Substitutions in a minibinder against a bacterial nucleoid-associated protein

The starting design was a 92-residue minibinder that laid its second and third helices against a largely helical, methionine-rich surface of a bacterial nucleoid-associated protein. All structures and outcomes described here were predictions, with no experimental measurements behind them.

Target sequence: MFDKMKQMYQMKKLLEGMTSSEDYKGIKITVNGAMQVVSVQISPQARESKDLEKNMLKSINTAMLNIQKKMQKEMKSGNLNLPSM

Starting binder sequence: SLDEFKAALKHIKDLQKEVDRRTKGLPNLKAQFKKFLKILEKVVTALKEIVKRLKAEGTEESEKKIAEAYGKFGDIEALINVVAAVLAPPNN

This is the structural model for those sequences.
């Protein structure tokens, strides 16, 4: 039990170390492999847009799709090694 | 009740059935998903039994430990969803 919990958190930490950034209409979203948003940067122009909320939603959803694709690629190539137990 | 744990175990088992189909021709990916899903299954099973025992005790101290177990379970649910997202079929 304790050893399996440790392995689980080691895997979570490995996924958190994988990141992907997406810049969409002046909104830069960085996400990690644990599907967490880790930073948001909004340009002055994007902040003044009447479409800010719509563009934020698009940027977040695109960033989440891209980290999913990156994880699939890294796992297929063998570049992501899950910790052994 | 223990419904959340049972639902998580069902989700893991469904993903285990999908691994062979979704990783055809990709033996490294298949091995990694099988290992990861097995670890998640063992942790969920252990947490379920711990919560079941703690609920039977019914003390104030056991209720605190139950809350801690549900916190850890939330981390596991997030990881199950990551595996599900990675195994998802293209555009259905």
């Amino acid at each position: 039990m304790f050893d399996k919990m440790k392995q689980m958190y080691q895997m979570k930490k490995l996924l958190e170390g994988m990141t992907s950034s997406e810049d969409y209409k002046g909104i830069k979203i960085t996400v990690n492999g644990a599907m967490q948003v880790v930073s948001v940067q909004i340009s002055p122009q994007a902040r003044e847009s009447k479409d800010l909320e719509k563009n934020m939603l698009k940027s977040i959803n695109t960033a989440m799709l891209n980290i999913q694709k990156k994880m699939q690629k890294e796992m297929k190539s063998g570049n992501l090694n899950l910790p052994s137990m | 009740s223990l419904d959340e744990f049972k639902a998580a175990l069902k989700h893991i088992k469904d993903l285990q059935k999908e691994v062979d189909r979704r990783t055809k021709g990709l033996p490294n990916l298949k091995a990694q998903f099988k290992k990861f899903l097995k670890i998640l299954e063992k942790v969920v099973t252990a947490l379920k039994e711990i919560v079941k025992r703690l609920k039977a005790e019914g003390t104030e101290e056991s209720e605190k430990k139950i809350a801690e177990a549900y916190g850890k379970f939330g981390d596991i649910e997030a990881l199950i969803n990551v595996v599900a997202a990675v195994l998802a079929p293209p555009n259905n």

Binder helix 2 ran from target Met75 and Lys76, past Met11, to the target's N-terminus. Helix 3 met target Met5, Met8, Tyr9 and Lys12, then reached Ala34, Met35 and the stretch from Gln68 to Gln72. Each variant carried one binder substitution and was compared with the reference, the best design up to that point.

I76A shortened a helix 3 isoleucine that rested against target Met8. Relative to the starting design, it was predicted to favor complex formation, and it became the reference. Ala76 only grazed Met8, but binder Val43 now reached that residue, suggesting that the smaller side chain let Met8 settle between the helices.

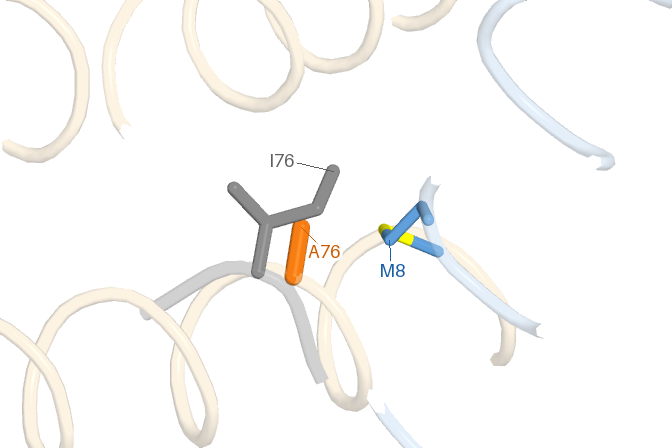
I76A beside target Met8, with the old side chain in gray, the new one in orange and target residues in blue. The close-ups each come from a single predicted structure, whose polar contacts are dashed; some don't hold up in repeat predictions, and the text doesn't count them.

V43E put a carboxylate in place of the helix 2 valine touching target Lys4, Met5 and Met8. Predicted binding went down sharply. No reliable pose emerged, so new contacts could not be assigned, but burying a charge among methionines was probably costly.

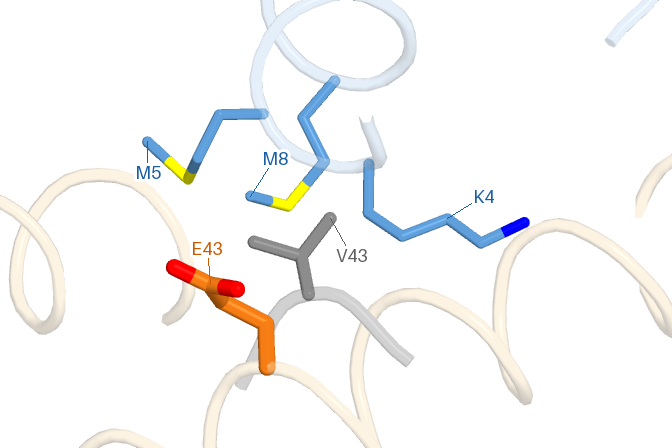
V43E with target Lys4, Met5 and Met8.

L40M exchanged a helix 2 leucine lying against target Met8 for a more flexible side chain. When it was introduced, modelled binding held steady. Met40 kept that contact, apparently as an adequate nonpolar substitute, although binder Ile39 lost touch with Met8.

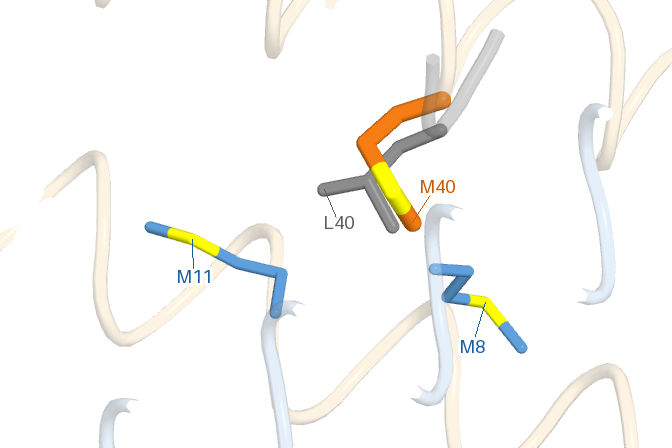
L40M with target Met8 and Met11.

K72L removed the charge from a helix 3 position that leaned on target Met5. Once it was introduced, the predicted interaction weakened. Leu72 still touched Met5, binder Phe36 reached target Met85, and binder Asp75 gained a salt bridge to target Lys12. These contacts did not explain the loss.

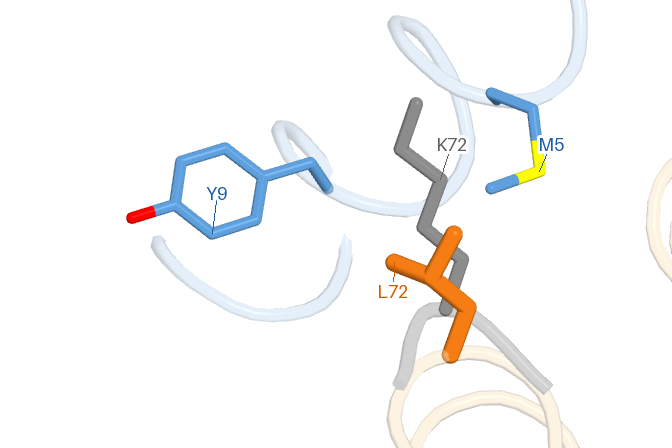
K72L with target Met5 and Tyr9.

I39N placed an amide where a helix 2 isoleucine met target Gln7 and Met8. Relative to the reference, it was predicted to disfavor complex formation. Asn39 hydrogen-bonded to the backbone of target Met85, and binder Phe36 traded target Met11 for Pro83 and Met85. Binder Leu40 also lost target Met8, so gains along the target's tail may not have repaid losses on its N-terminal helix.

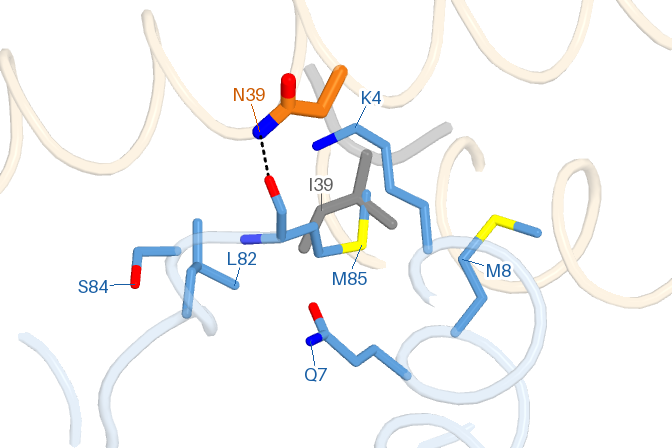
I39N with target Lys4, Gln7, Met8, Leu82, Ser84 and Met85.

L29F enlarged a helix 2 leucine in contact with target Met75. Computed binding stayed about the same. The ring additionally reached target Gln72 and Lys76, which suggested room for bulk here but little reward for it.

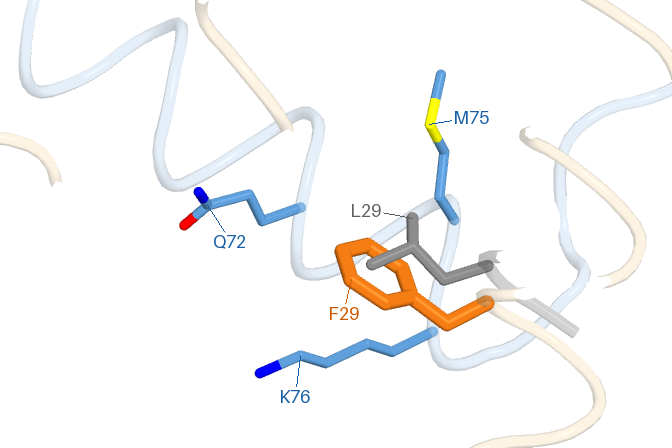
L29F with target Gln72, Met75 and Lys76.

L47V trimmed a helix 2 leucine that touched target Met5. With the valine in place, predicted binding held steady. Val47 hardly reached Met5, implying that this contact contributed little.

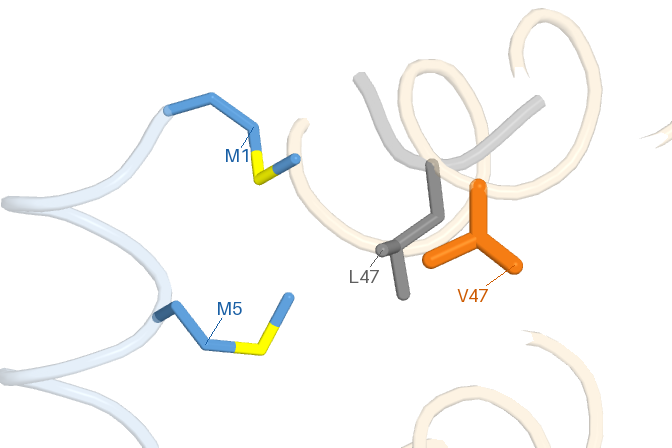
L47V with target Met1 and Met5.

I39E replaced the isoleucine beside target Gln7 and Met8 with an acid. The modelled interaction persisted essentially unaltered. Glu39 formed a salt bridge with target Lys4 and touched Met85, while binder Asp75 lost its hydrogen bond to target Tyr9. Contacts shifted toward the target's tail much as with I39N, but the salt bridge, or binder Leu40 staying on target Met8, may have compensated.

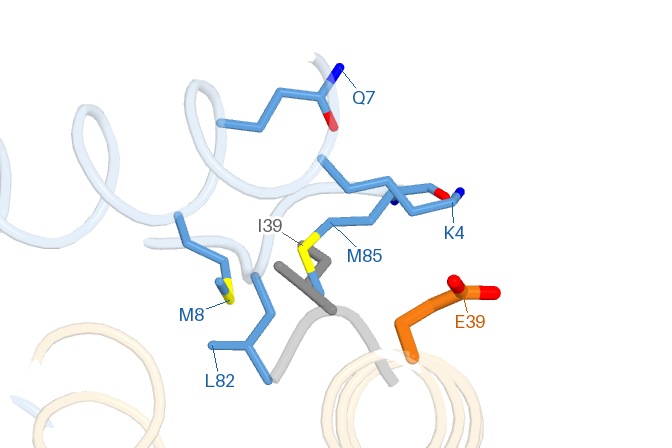
I39E with target Lys4, Gln7, Met8, Leu82 and Met85.

L40Y introduced an aromatic ring at the leucine adjoining target Met8. It was predicted to disfavor complex formation strongly. Tyr40 still touched Met8, so the contacts gave no explanation. Since methionine was tolerated, the rigid, hydroxyl-bearing ring may have been too large or too polar.

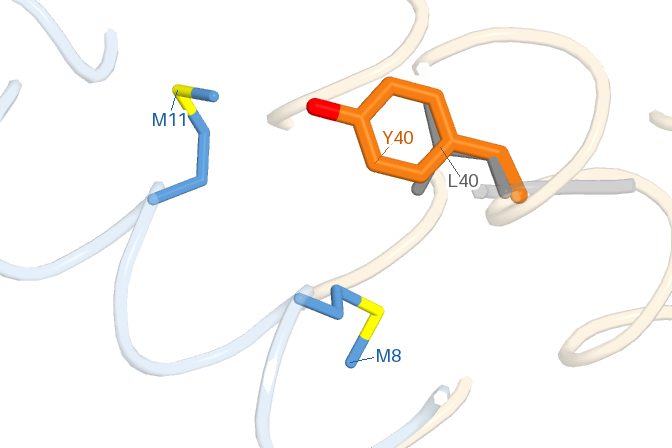
L40Y with target Met8 and Met11.

D75Y replaced the helix 3 aspartate that hydrogen-bonded to target Tyr9. Predicted binding fell steeply. Tyr75 lay against target Tyr9 and Lys12 without that bond, and binder Ile39 lost target Met8. Because I39E had shed the same bond at no net cost, added bulk or lost negative charge near Lys12 probably contributed.

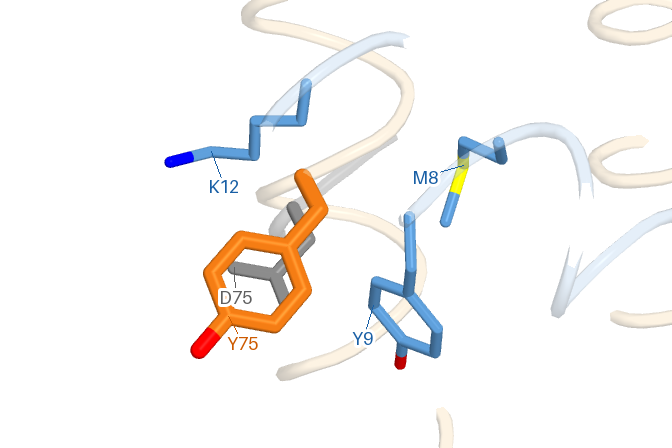
D75Y with target Met8, Tyr9 and Lys12.

F36M swapped the helix 2 phenylalanine touching target Met11 and Leu82 for methionine. When it was introduced, modelled binding improved, and I76A/F36M became the reference. Met36 kept both partners and added target Met75. Binder Asn28 and Gln32 gained hydrogen bonds to the target backbone at Lys76 and Leu80, respectively. The flexible chain plausibly fitted among the target's methionines better than the ring had.

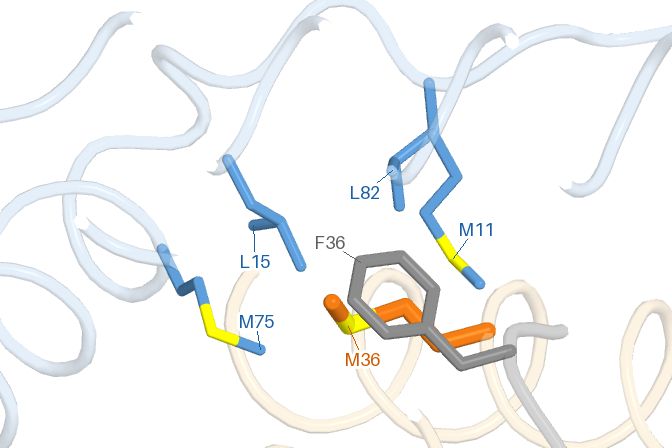
F36M with target Met11, Leu15, Met75 and Leu82.

P89V changed a proline in the binder's C-terminal loop that had no consistent target contact. The predicted interaction strengthened, and the substitution was carried forward. Val89 lay against target Gln68, Lys69 and Gln72, with a backbone hydrogen bond to Gln72, and the backbone of binder Asn91 bonded to target Lys76. Removing proline frees a backbone NH and relaxes the chain, which may have let the loop dock.

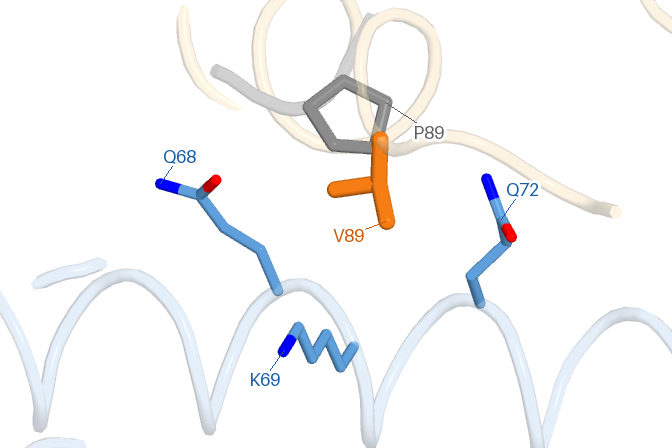
P89V with target Gln68, Lys69 and Gln72.

V43L lengthened the valine set among target Lys4, Met5 and Met8. Relative to the new reference, it was predicted to leave complex formation unaffected. Leu43 added target Met1 while binder Leu47 lost target Met5, possibly an even trade.

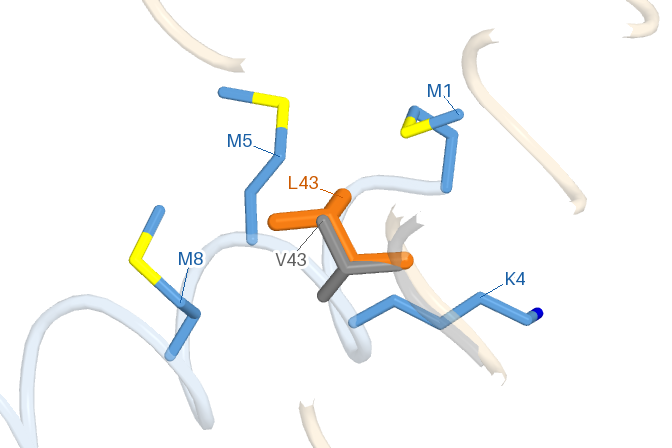
V43L with target Met1, Lys4, Met5 and Met8.

A76F placed a large ring where alanine only brushed target Met8. Computed binding dropped sharply, even though Phe76 contacted both target Met5 and Met8. Alanine had now outranked two larger residues, consistent with crowding at this position.

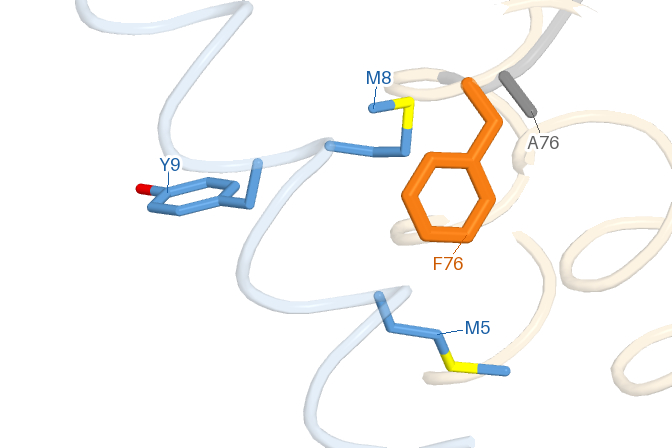
A76F with target Met5, Met8 and Tyr9.

V89M extended the loop valine that met target Gln68, Lys69 and Gln72. Predicted binding held steady. Met89 kept the first two partners, while hydrogen bonds to Gln72 passed from binder positions 86 and 89 to Pro90 and Asn91, perhaps a compensating rearrangement.

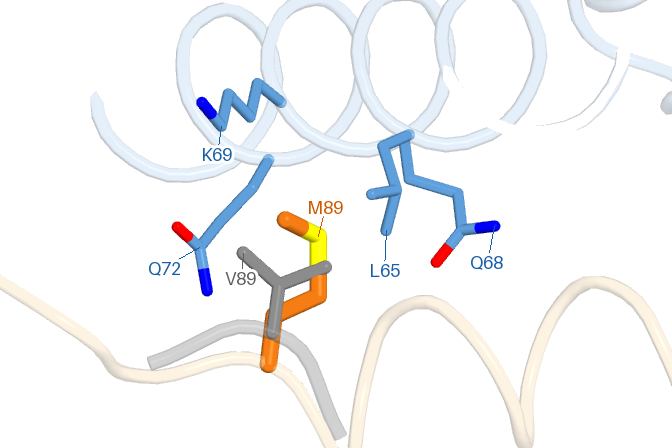
V89M with target Leu65, Gln68, Lys69 and Gln72.

K72I put a branched nonpolar residue in place of the lysine beside target Met5. The modelled interaction was essentially unaltered, and Ile72 kept that contact. Charge loss alone therefore seemed unlikely to explain the K72L result, although the two were made in different references.

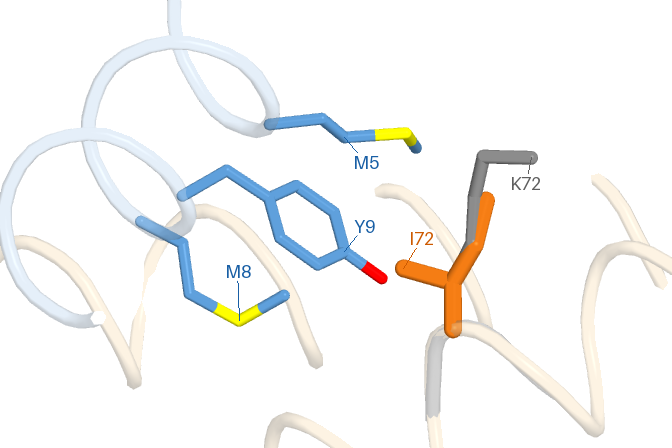
K72I with target Met5, Met8 and Tyr9.

A85L enlarged a helix 3 alanine touching target Met35 and Gln68. It was predicted to have little effect on complex formation. Leu85 retained only Gln68, so its extra bulk apparently found no pocket to fill.

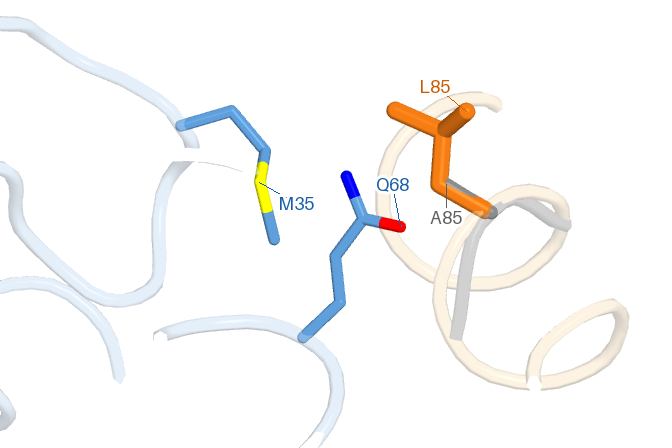
A85L with target Met35 and Gln68.

N91S shortened the loop asparagine whose backbone bonded to target Lys76. Computed binding stayed put. Ser91 kept the bond, as might be expected of a main-chain interaction, though binder Ile50 lost contact with target Met1.

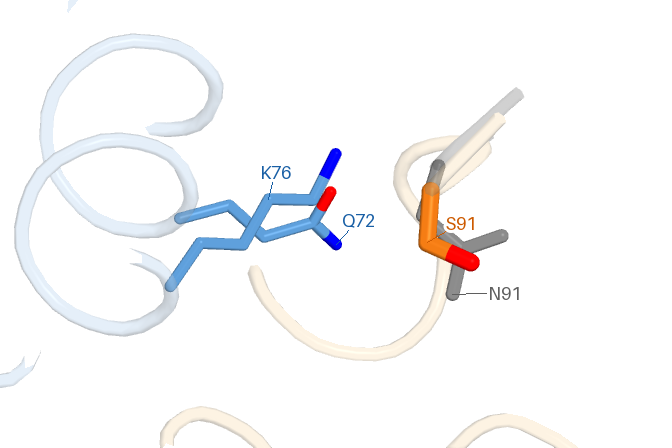
N91S with target Gln72 and Lys76.

V82A pared back the helix 3 valine facing target Ala34 and Met35. When it was introduced, predicted binding held steady. Ala82 still reached both and seemed sufficient, although binder Ala85 no longer touched Met35.

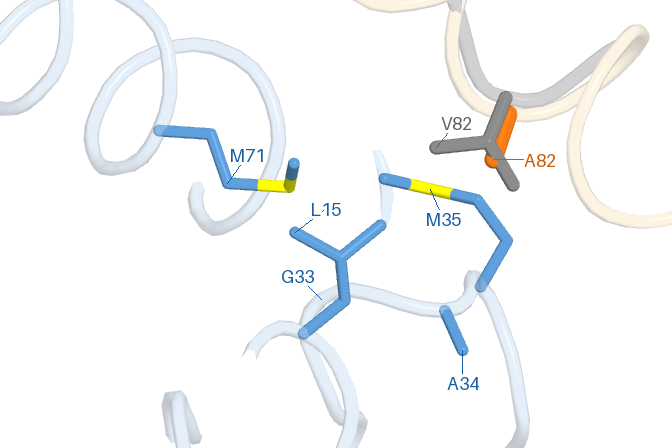
V82A with target Leu15, Gly33, Ala34, Met35 and Met71.

The best design overall was F36M/I76A/P89V. Its predicted binding was far better than that of the starting design, and its interface was modelled with confidence.

Final binder sequence: SLDEFKAALKHIKDLQKEVDRRTKGLPNLKAQFKKMLKILEKVVTALKEIVKRLKAEGTEESEKKIAEAYGKFGDAEALINVVAAVLAVPNN

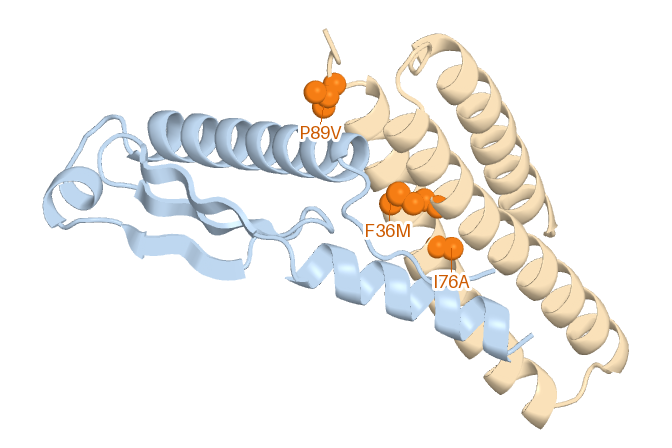
The final complex, with the target in pale blue, the binder in pale orange and the side chains that differ from the start as orange spheres.

Taken together, the predictions favored a binder that met this target's methionines with nonpolar side chains of modest size. Binder positions 36, 40, 43 and 76 appeared central: flexible methionine at 36 between target Met11, Met75 and Leu82, and, around target Met8, leucine or methionine at 40, valine or leucine at 43 and a small alanine at 76. They also favored aspartate at binder position 75 beside target Tyr9, and valine or methionine at 89, with the loop backbone free to bond to target Gln72. Binder positions 29, 47, 82, 85 and 91 tolerated the changes tried. The predictions argued most strongly against aromatic rings at 40, 75 and 76 and an acid at 43, and less severely against asparagine at 39 and leucine at 72. Additional contacts alone did not ensure better predicted binding.